Client: The target is the SMODS-associated and fused to various effectors domain-containing protein.

Target sequence: MEDMKESWGRKVSPVFVLEVGRPIVSSAASQLGESEKDLTVLSVPRTITETEIPKIAAKAYKMIMELGRGGETVTVILSGPLALAFELGQAIGLSHVNIVLYQFTSGKYFKVPPLTREDLFR

Starting nanobody, numbered sequentially: QVKLQQSGGGLVQPGGSLRLSCAASESINRNYIMGWYRQAPGNQRELVATITGIGRADYADSVKGRFTISRDNAKNTVYLQMNNLEPGDTAVYYCNLKNIRNWDSDINYWGQGTQVTVSS

The predicted pose of the binder on its target:
């Protein structure tokens, strides 16, 4: 009987979606083979101003930190202004949470290879 | 608009157990943080327990080890199992759903309240 496996908690690779402007949640879920209800989403379905960028980045950061609090790698899918992605990246870089990043381009998501020490040095 | 239906309260002797339920009228996804609060007469409403969309629970110090929060997303329901109840647990218990999907506003929904009375 497999009921005891459910009492141990389900190991889930958490997925975070930041969608600013374009709606990407449905296509992200589909390409990842996930149900939309199993994604954690921060959505701003409009053009945003420069003064909103650090505030949105801060909330996205907090949501990612909560998802990764157990030491799990967080899959992050981004769509929005380059400055937003940059500020969020700076914040994540100050943390211990590991991410897998996807970039949305032309209706598809592409996994971004991790930046390695070898890439930076030599 | 989400509607919340609470059930499961009542009168119980010290040391007893109760299970509170709170069912949502719509599907619950991982963007909902769910929780339980309580308010005794003359006091401010206080946090009892929360559970995140991925199932991570946090508790007030006064209930740790005695209360367990859980959620069943398939049934759109959050539960509070209350064991080893004490007279100080007497209060009206409110469930809360907080949708955190939008950056500039968290949308909160509250249940109608369920009386729990612990009396010898």

Consultant: All structures and binding effects described here are computed rather than measured.

Client: What does Ile28Leu/Trp103Phe do? The binder's Ile28, in CDR1, has no stable contact, while its Trp103, in CDR3, rests against target Val44, Glu52, Lys55 and Ile56.

Consultant: The variant ranks higher and becomes the parent sequence. Leu28 only grazes target Lys37. Phe103 fits against Leu42, Val44, Lys55, Ile56 and Lys59 and forms a backbone hydrogen bond with Ser43. Binder Asp104 gains a salt bridge to target Arg46, though hydrogen bonds to Lys59 disappear. The smaller ring may sit better between strand and helix, but neither edit is tested alone.

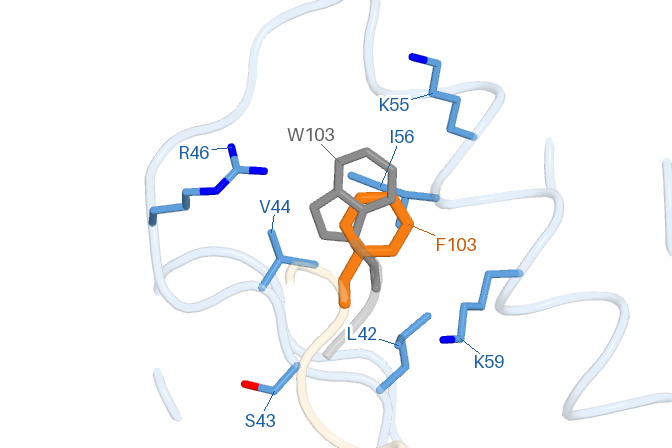
Trp103Phe, with the old side chain gray, the new one orange and target residues blue, including Leu42, Val44 and Ile56. The close-ups each come from a single predicted structure, whose polar contacts are dashed; the discussion ignores those that don't recur across predictions.

Client: And Asn31Tyr? In CDR1, Asn31 lies against target Thr40 and Val41 and hydrogen-bonds to the Val41 backbone.

Consultant: Computed binding drops sharply. No reliable pose emerges, so the new contacts are unknown. A bulky ring probably cannot replace a small amide so close to the target's strand.

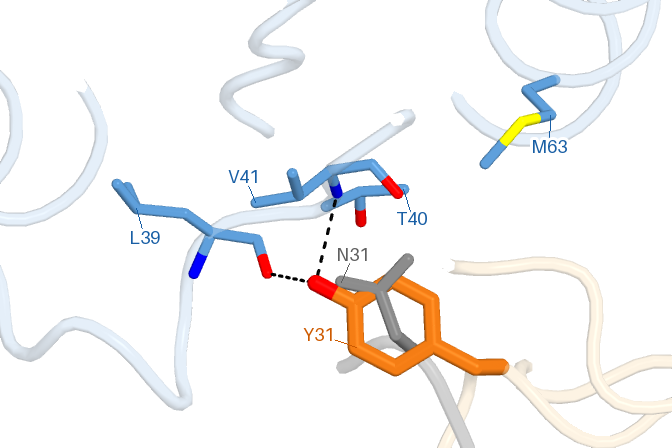
Asn31Tyr, shown with target Thr40 and Val41.

Client: In CDR2, Ile54 touches target Leu67. What about Ile54Leu?

Consultant: It is predicted to be harmless, with essentially no change, and the parent sequence keeps isoleucine. Leucine meets Leu67 too, suggesting that either hydrophobic shape serves.

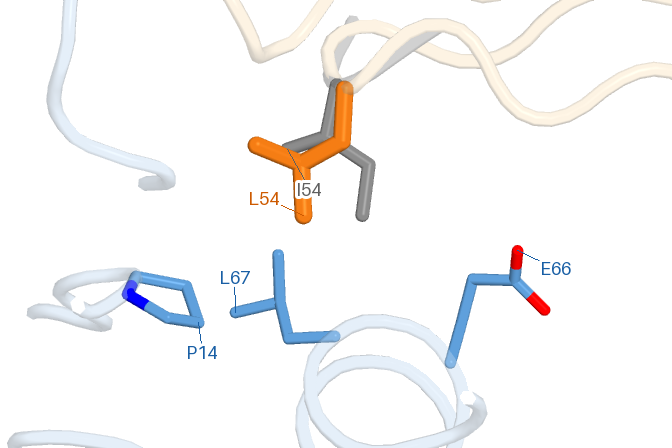
Ile54Leu beside target Glu66 and Leu67.

Client: How does Ile100Trp fare, given that Ile100 in CDR3 leans on target Met63?

Consultant: This variant ranks lower. Tryptophan reaches Lys59 as well as Met63, but binder Arg101 loses its salt bridge to target Glu19. The larger side chain may push the loop out of position.

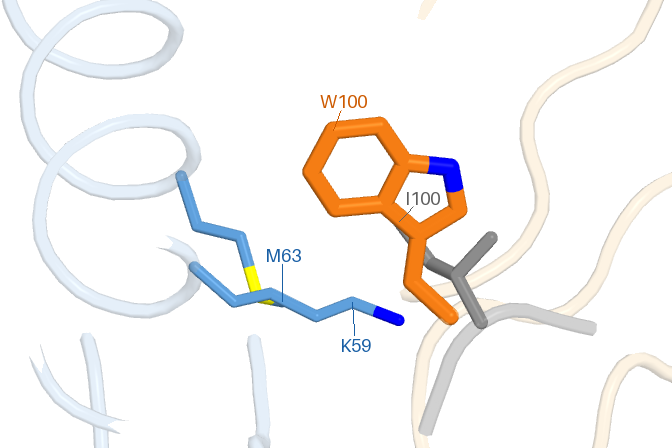
Ile100Trp with target Lys59 and Met63.

Client: Arg30 in CDR1 bonds backbone to backbone with target Lys37 and lies along Asp38, Leu39 and Thr40. What happens with Arg30Ile?

Consultant: The edit is predicted to impair binding. Isoleucine keeps the backbone bond and touches Lys37 through Leu39, but misses Thr40, and binder Asn31 loses its packing against Thr40 and Val41. Arginine's length, and its charge near Asp38, probably suit this stretch better.

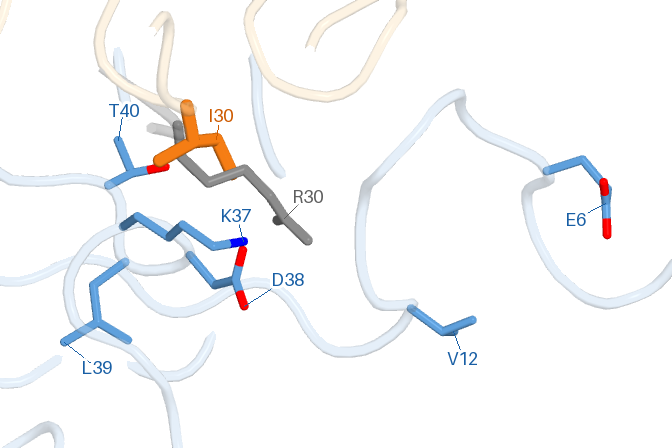
Arg30Ile alongside target Lys37, Asp38, Leu39 and Thr40.

Client: What about Arg101Gln in CDR3? The arginine forms a salt bridge with target Glu19, touches Val41 and shares a backbone hydrogen bond with Ser43.

Consultant: The variant is predicted to bind worse. Glutamine preserves the Val41 and Ser43 contacts but cannot form the salt bridge, which suggests that positive charge matters here.

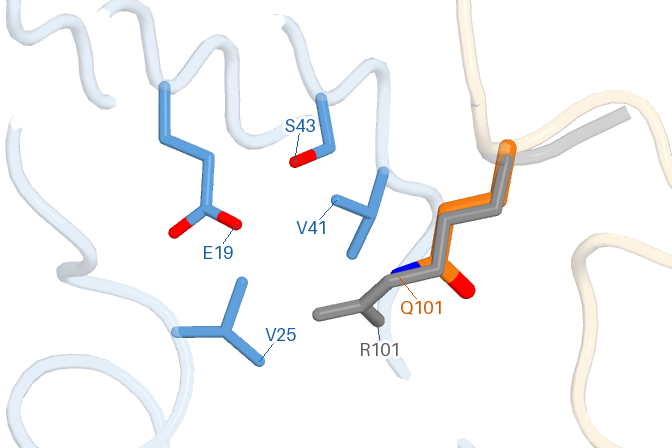
Arg101Gln near target Glu19, Val41 and Ser43.

Client: Back at Asn31, with its hydrogen bond to the target's Val41 backbone, what does Asn31Arg give?

Consultant: It ranks far lower, and the complex cannot be modelled with confidence. Tyrosine and arginine differ chemically but both outsize asparagine, so limited room is a plausible explanation.

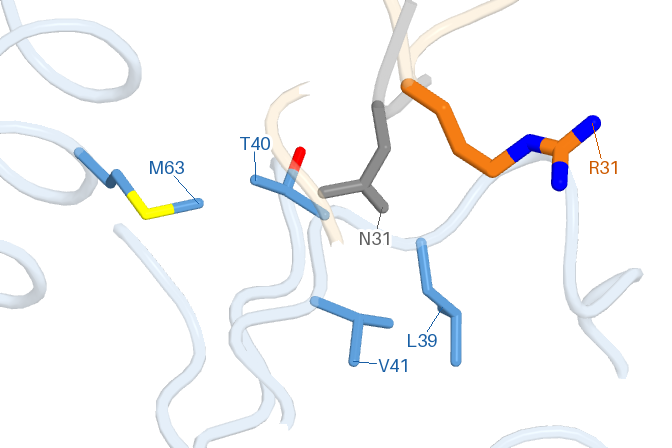
Asn31Arg, shown with target Thr40 and Val41.

Client: And Arg101His, replacing the binder's partner for target Glu19?

Consultant: That is predicted to be very harmful, leaving no trustworthy pose. Histidine is shorter and mostly uncharged, and its rigid ring may also fit less easily than glutamine's flexible chain.

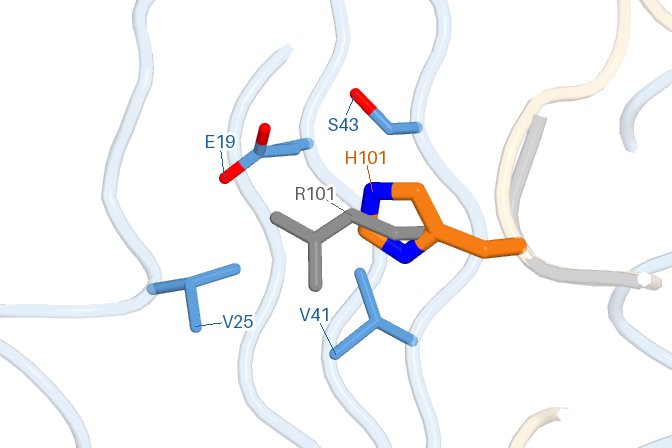
Arg101His with target Glu19, Val25, Val41 and Ser43.

Client: Asn102 in CDR3 only brushes target Ser43 and Pro45. How does Asn102Ile compare?

Consultant: Computed binding goes down. Isoleucine settles against Pro45, while binder Asn31 loses contact with target Thr40. The contacts explain little, although a branched side chain might strain the loop.

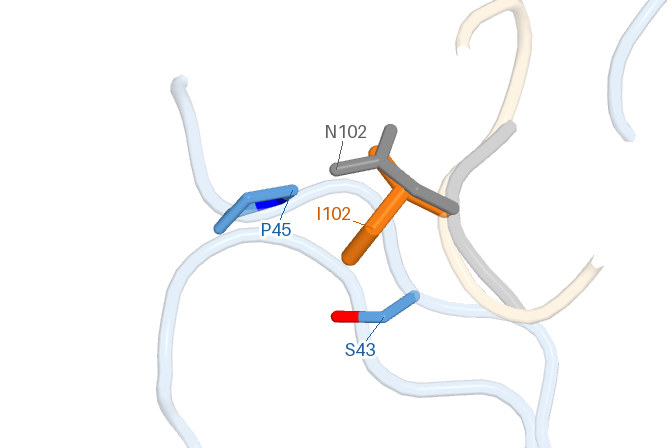
Asn102Ile next to target Ser43 and Pro45.

Client: What of Thr52Ile/Asp58Asn in CDR2? Thr52 makes only slight contact with target Glu66, as does Asp58 with Arg69.

Consultant: Together they rank lower. Ile52 presses against Glu66, and Asn58 hydrogen-bonds to Glu66 and Arg69. Covering a charge with a hydrophobic group, or removing an acid near Arg69, could outweigh those bonds, but the effects cannot be separated.

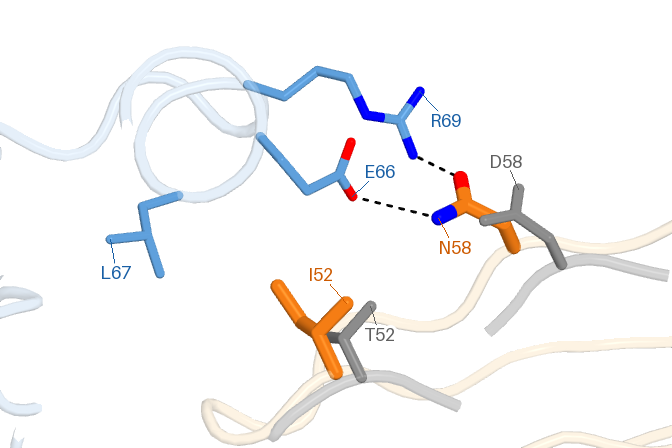
Thr52Ile/Asp58Asn with target Glu66, Leu67 and Arg69.

Client: What does Arg101Glu do where arginine meets target Glu19, Val41 and Ser43?

Consultant: It is predicted to impair binding severely, and no dependable pose results. Glutamate would probably repel Glu19. All three replacements remove the positive charge, and all rank below arginine.

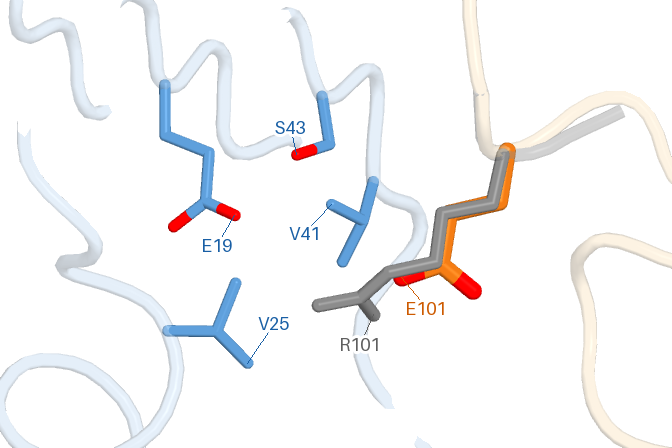
Arg101Glu near target Glu19, Val41 and Ser43.

Client: Arg56 in CDR2 forms salt bridges with target Glu66 and Glu72 and hydrogen-bonds to the Glu66 backbone. It also lies against the similarly charged Arg69. What about Arg56His?

Consultant: Computed binding goes up, making this the parent sequence. Histidine hydrogen-bonds to Glu66's side chain and backbone and rests against Glu66 and Arg69. Binder Ala57 gains a backbone hydrogen bond to Arg69, although binder Asp58 now sits near the negative Glu66. Relieving repulsion from Arg69 may be worth more than the salt bridges.

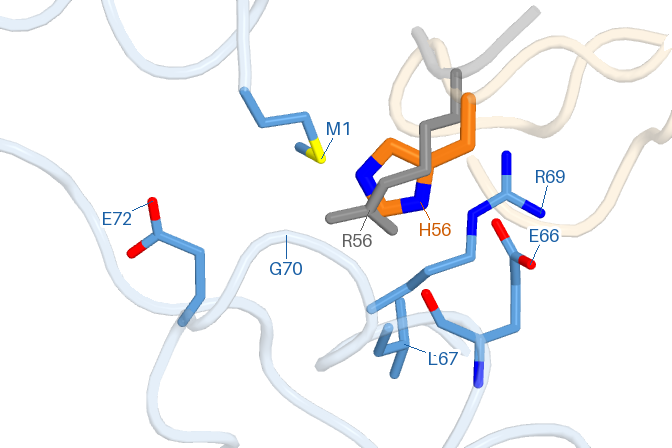
Arg56His among target Glu66, Arg69 and Glu72.

Client: Gly53 in CDR2 has no lasting contact with the target. How does Gly53Arg fare?

Consultant: The variant is predicted to bind much worse. Arginine forms a salt bridge with target Asp38 but also approaches the positive Lys37. Repulsion, crowding or loss of glycine's backbone freedom could be responsible.

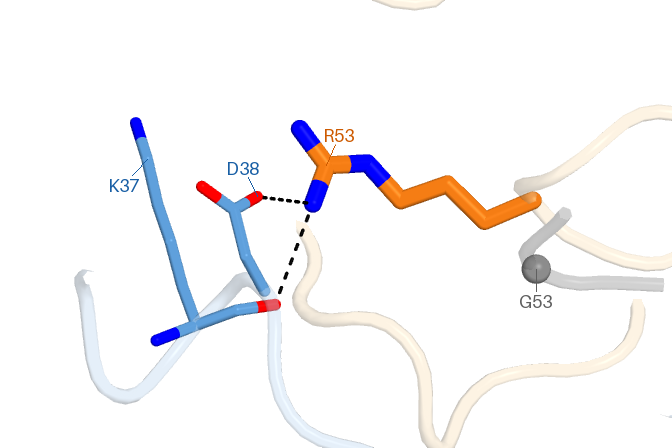
Gly53Arg with target Lys37 and Asp38.

Client: And Ile100Thr, where isoleucine still rests on target Met63?

Consultant: It is predicted to be helpful and joins the parent sequence. Threonine makes only light contact with Val41, Leu42 and Met63, so added contact hardly explains the gain. Since tryptophan ranks lower here, a smaller residue may let the loop settle.

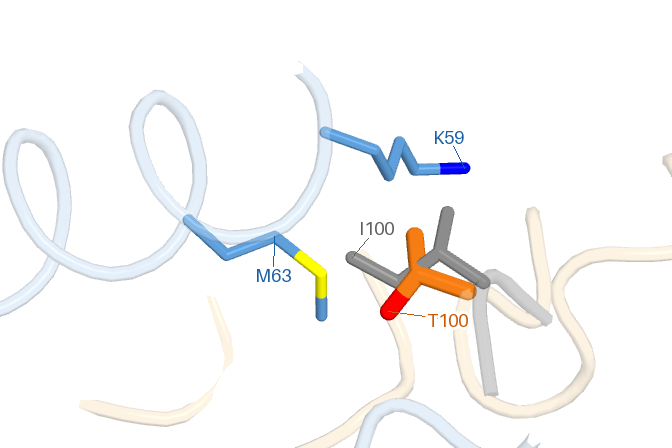
Ile100Thr beside target Lys59 and Met63.

Client: What about Ile54Val/His56Arg? Ile54 touches target Leu67, while His56 hydrogen-bonds to Glu66 and Glu72 and lies against Arg69.

Consultant: The pair ranks lower. Val54 scarcely reaches Glu66 and Leu67, and Arg56 forms a salt bridge with Glu66 but brings positive charge back beside Arg69. The binder also loses salt bridges from Arg30 to Asp38 and Asp58 to Arg69, and Thr52's hydrogen bond to Glu66. This agrees with the earlier preference for histidine, though valine's share is unknown.

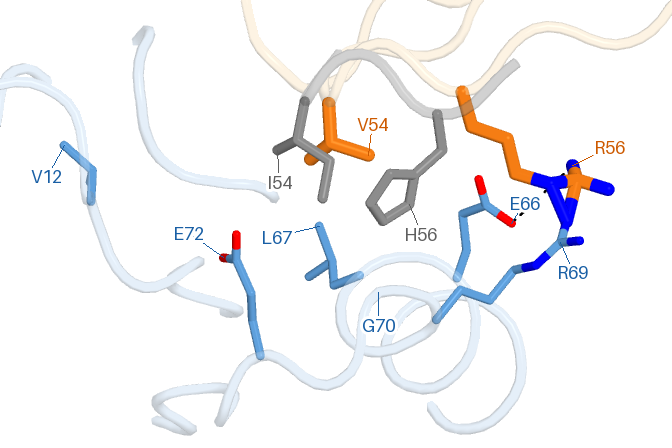
Ile54Val/His56Arg with target Glu66, Leu67, Arg69 and Glu72.

Client: Which design is best overall?

Consultant: The one carrying Ile28Leu/Arg56His/Ile100Thr/Trp103Phe. It is predicted to bind far better than the start, with moderate confidence in the modelled interface.

Final sequence: QVKLQQSGGGLVQPGGSLRLSCAASESLNRNYIMGWYRQAPGNQRELVATITGIGHADYADSVKGRFTISRDNAKNTVYLQMNNLEPGDTAVYYCNLKNTRNFDSDINYWGQGTQVTVSS

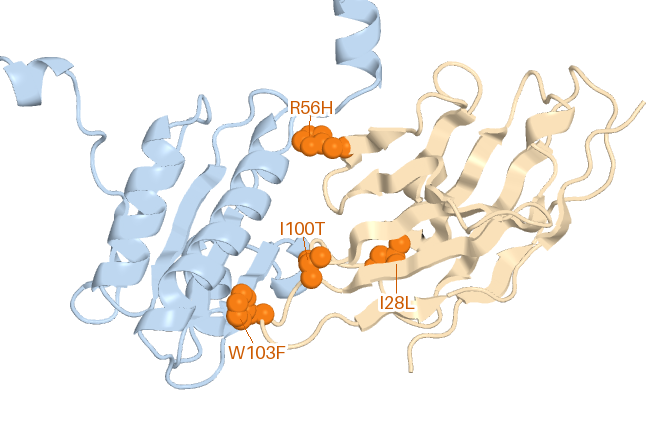
The final complex, with the target pale blue, the binder pale orange and side chains that differ from the start as orange spheres.

Client: So what does this target want from a binder?

Consultant: The predictions favor backbone hydrogen bonding along target Lys37 to Ser43, supported by a long, basic Arg30 and a small, polar Asn31. They favor Arg101 too, although its salt bridge to Glu19 is absent from the final model. Aromatic Phe103 occupies the patch around target Leu42, Val44 and Ile56, with acidic Asp104 pairing with Arg46 and a small threonine preferred at binder position 100.

Against the target helix bearing Glu66, Leu67 and Arg69, they favor isoleucine or leucine at binder position 54 and hydrogen-bonding histidine at 56, with Thr52 and Asp58 retained. They disfavor bulk at 31 and 100, arginine at 53 or 56, isoleucine at 30 or 102, and loss of positive charge at 101.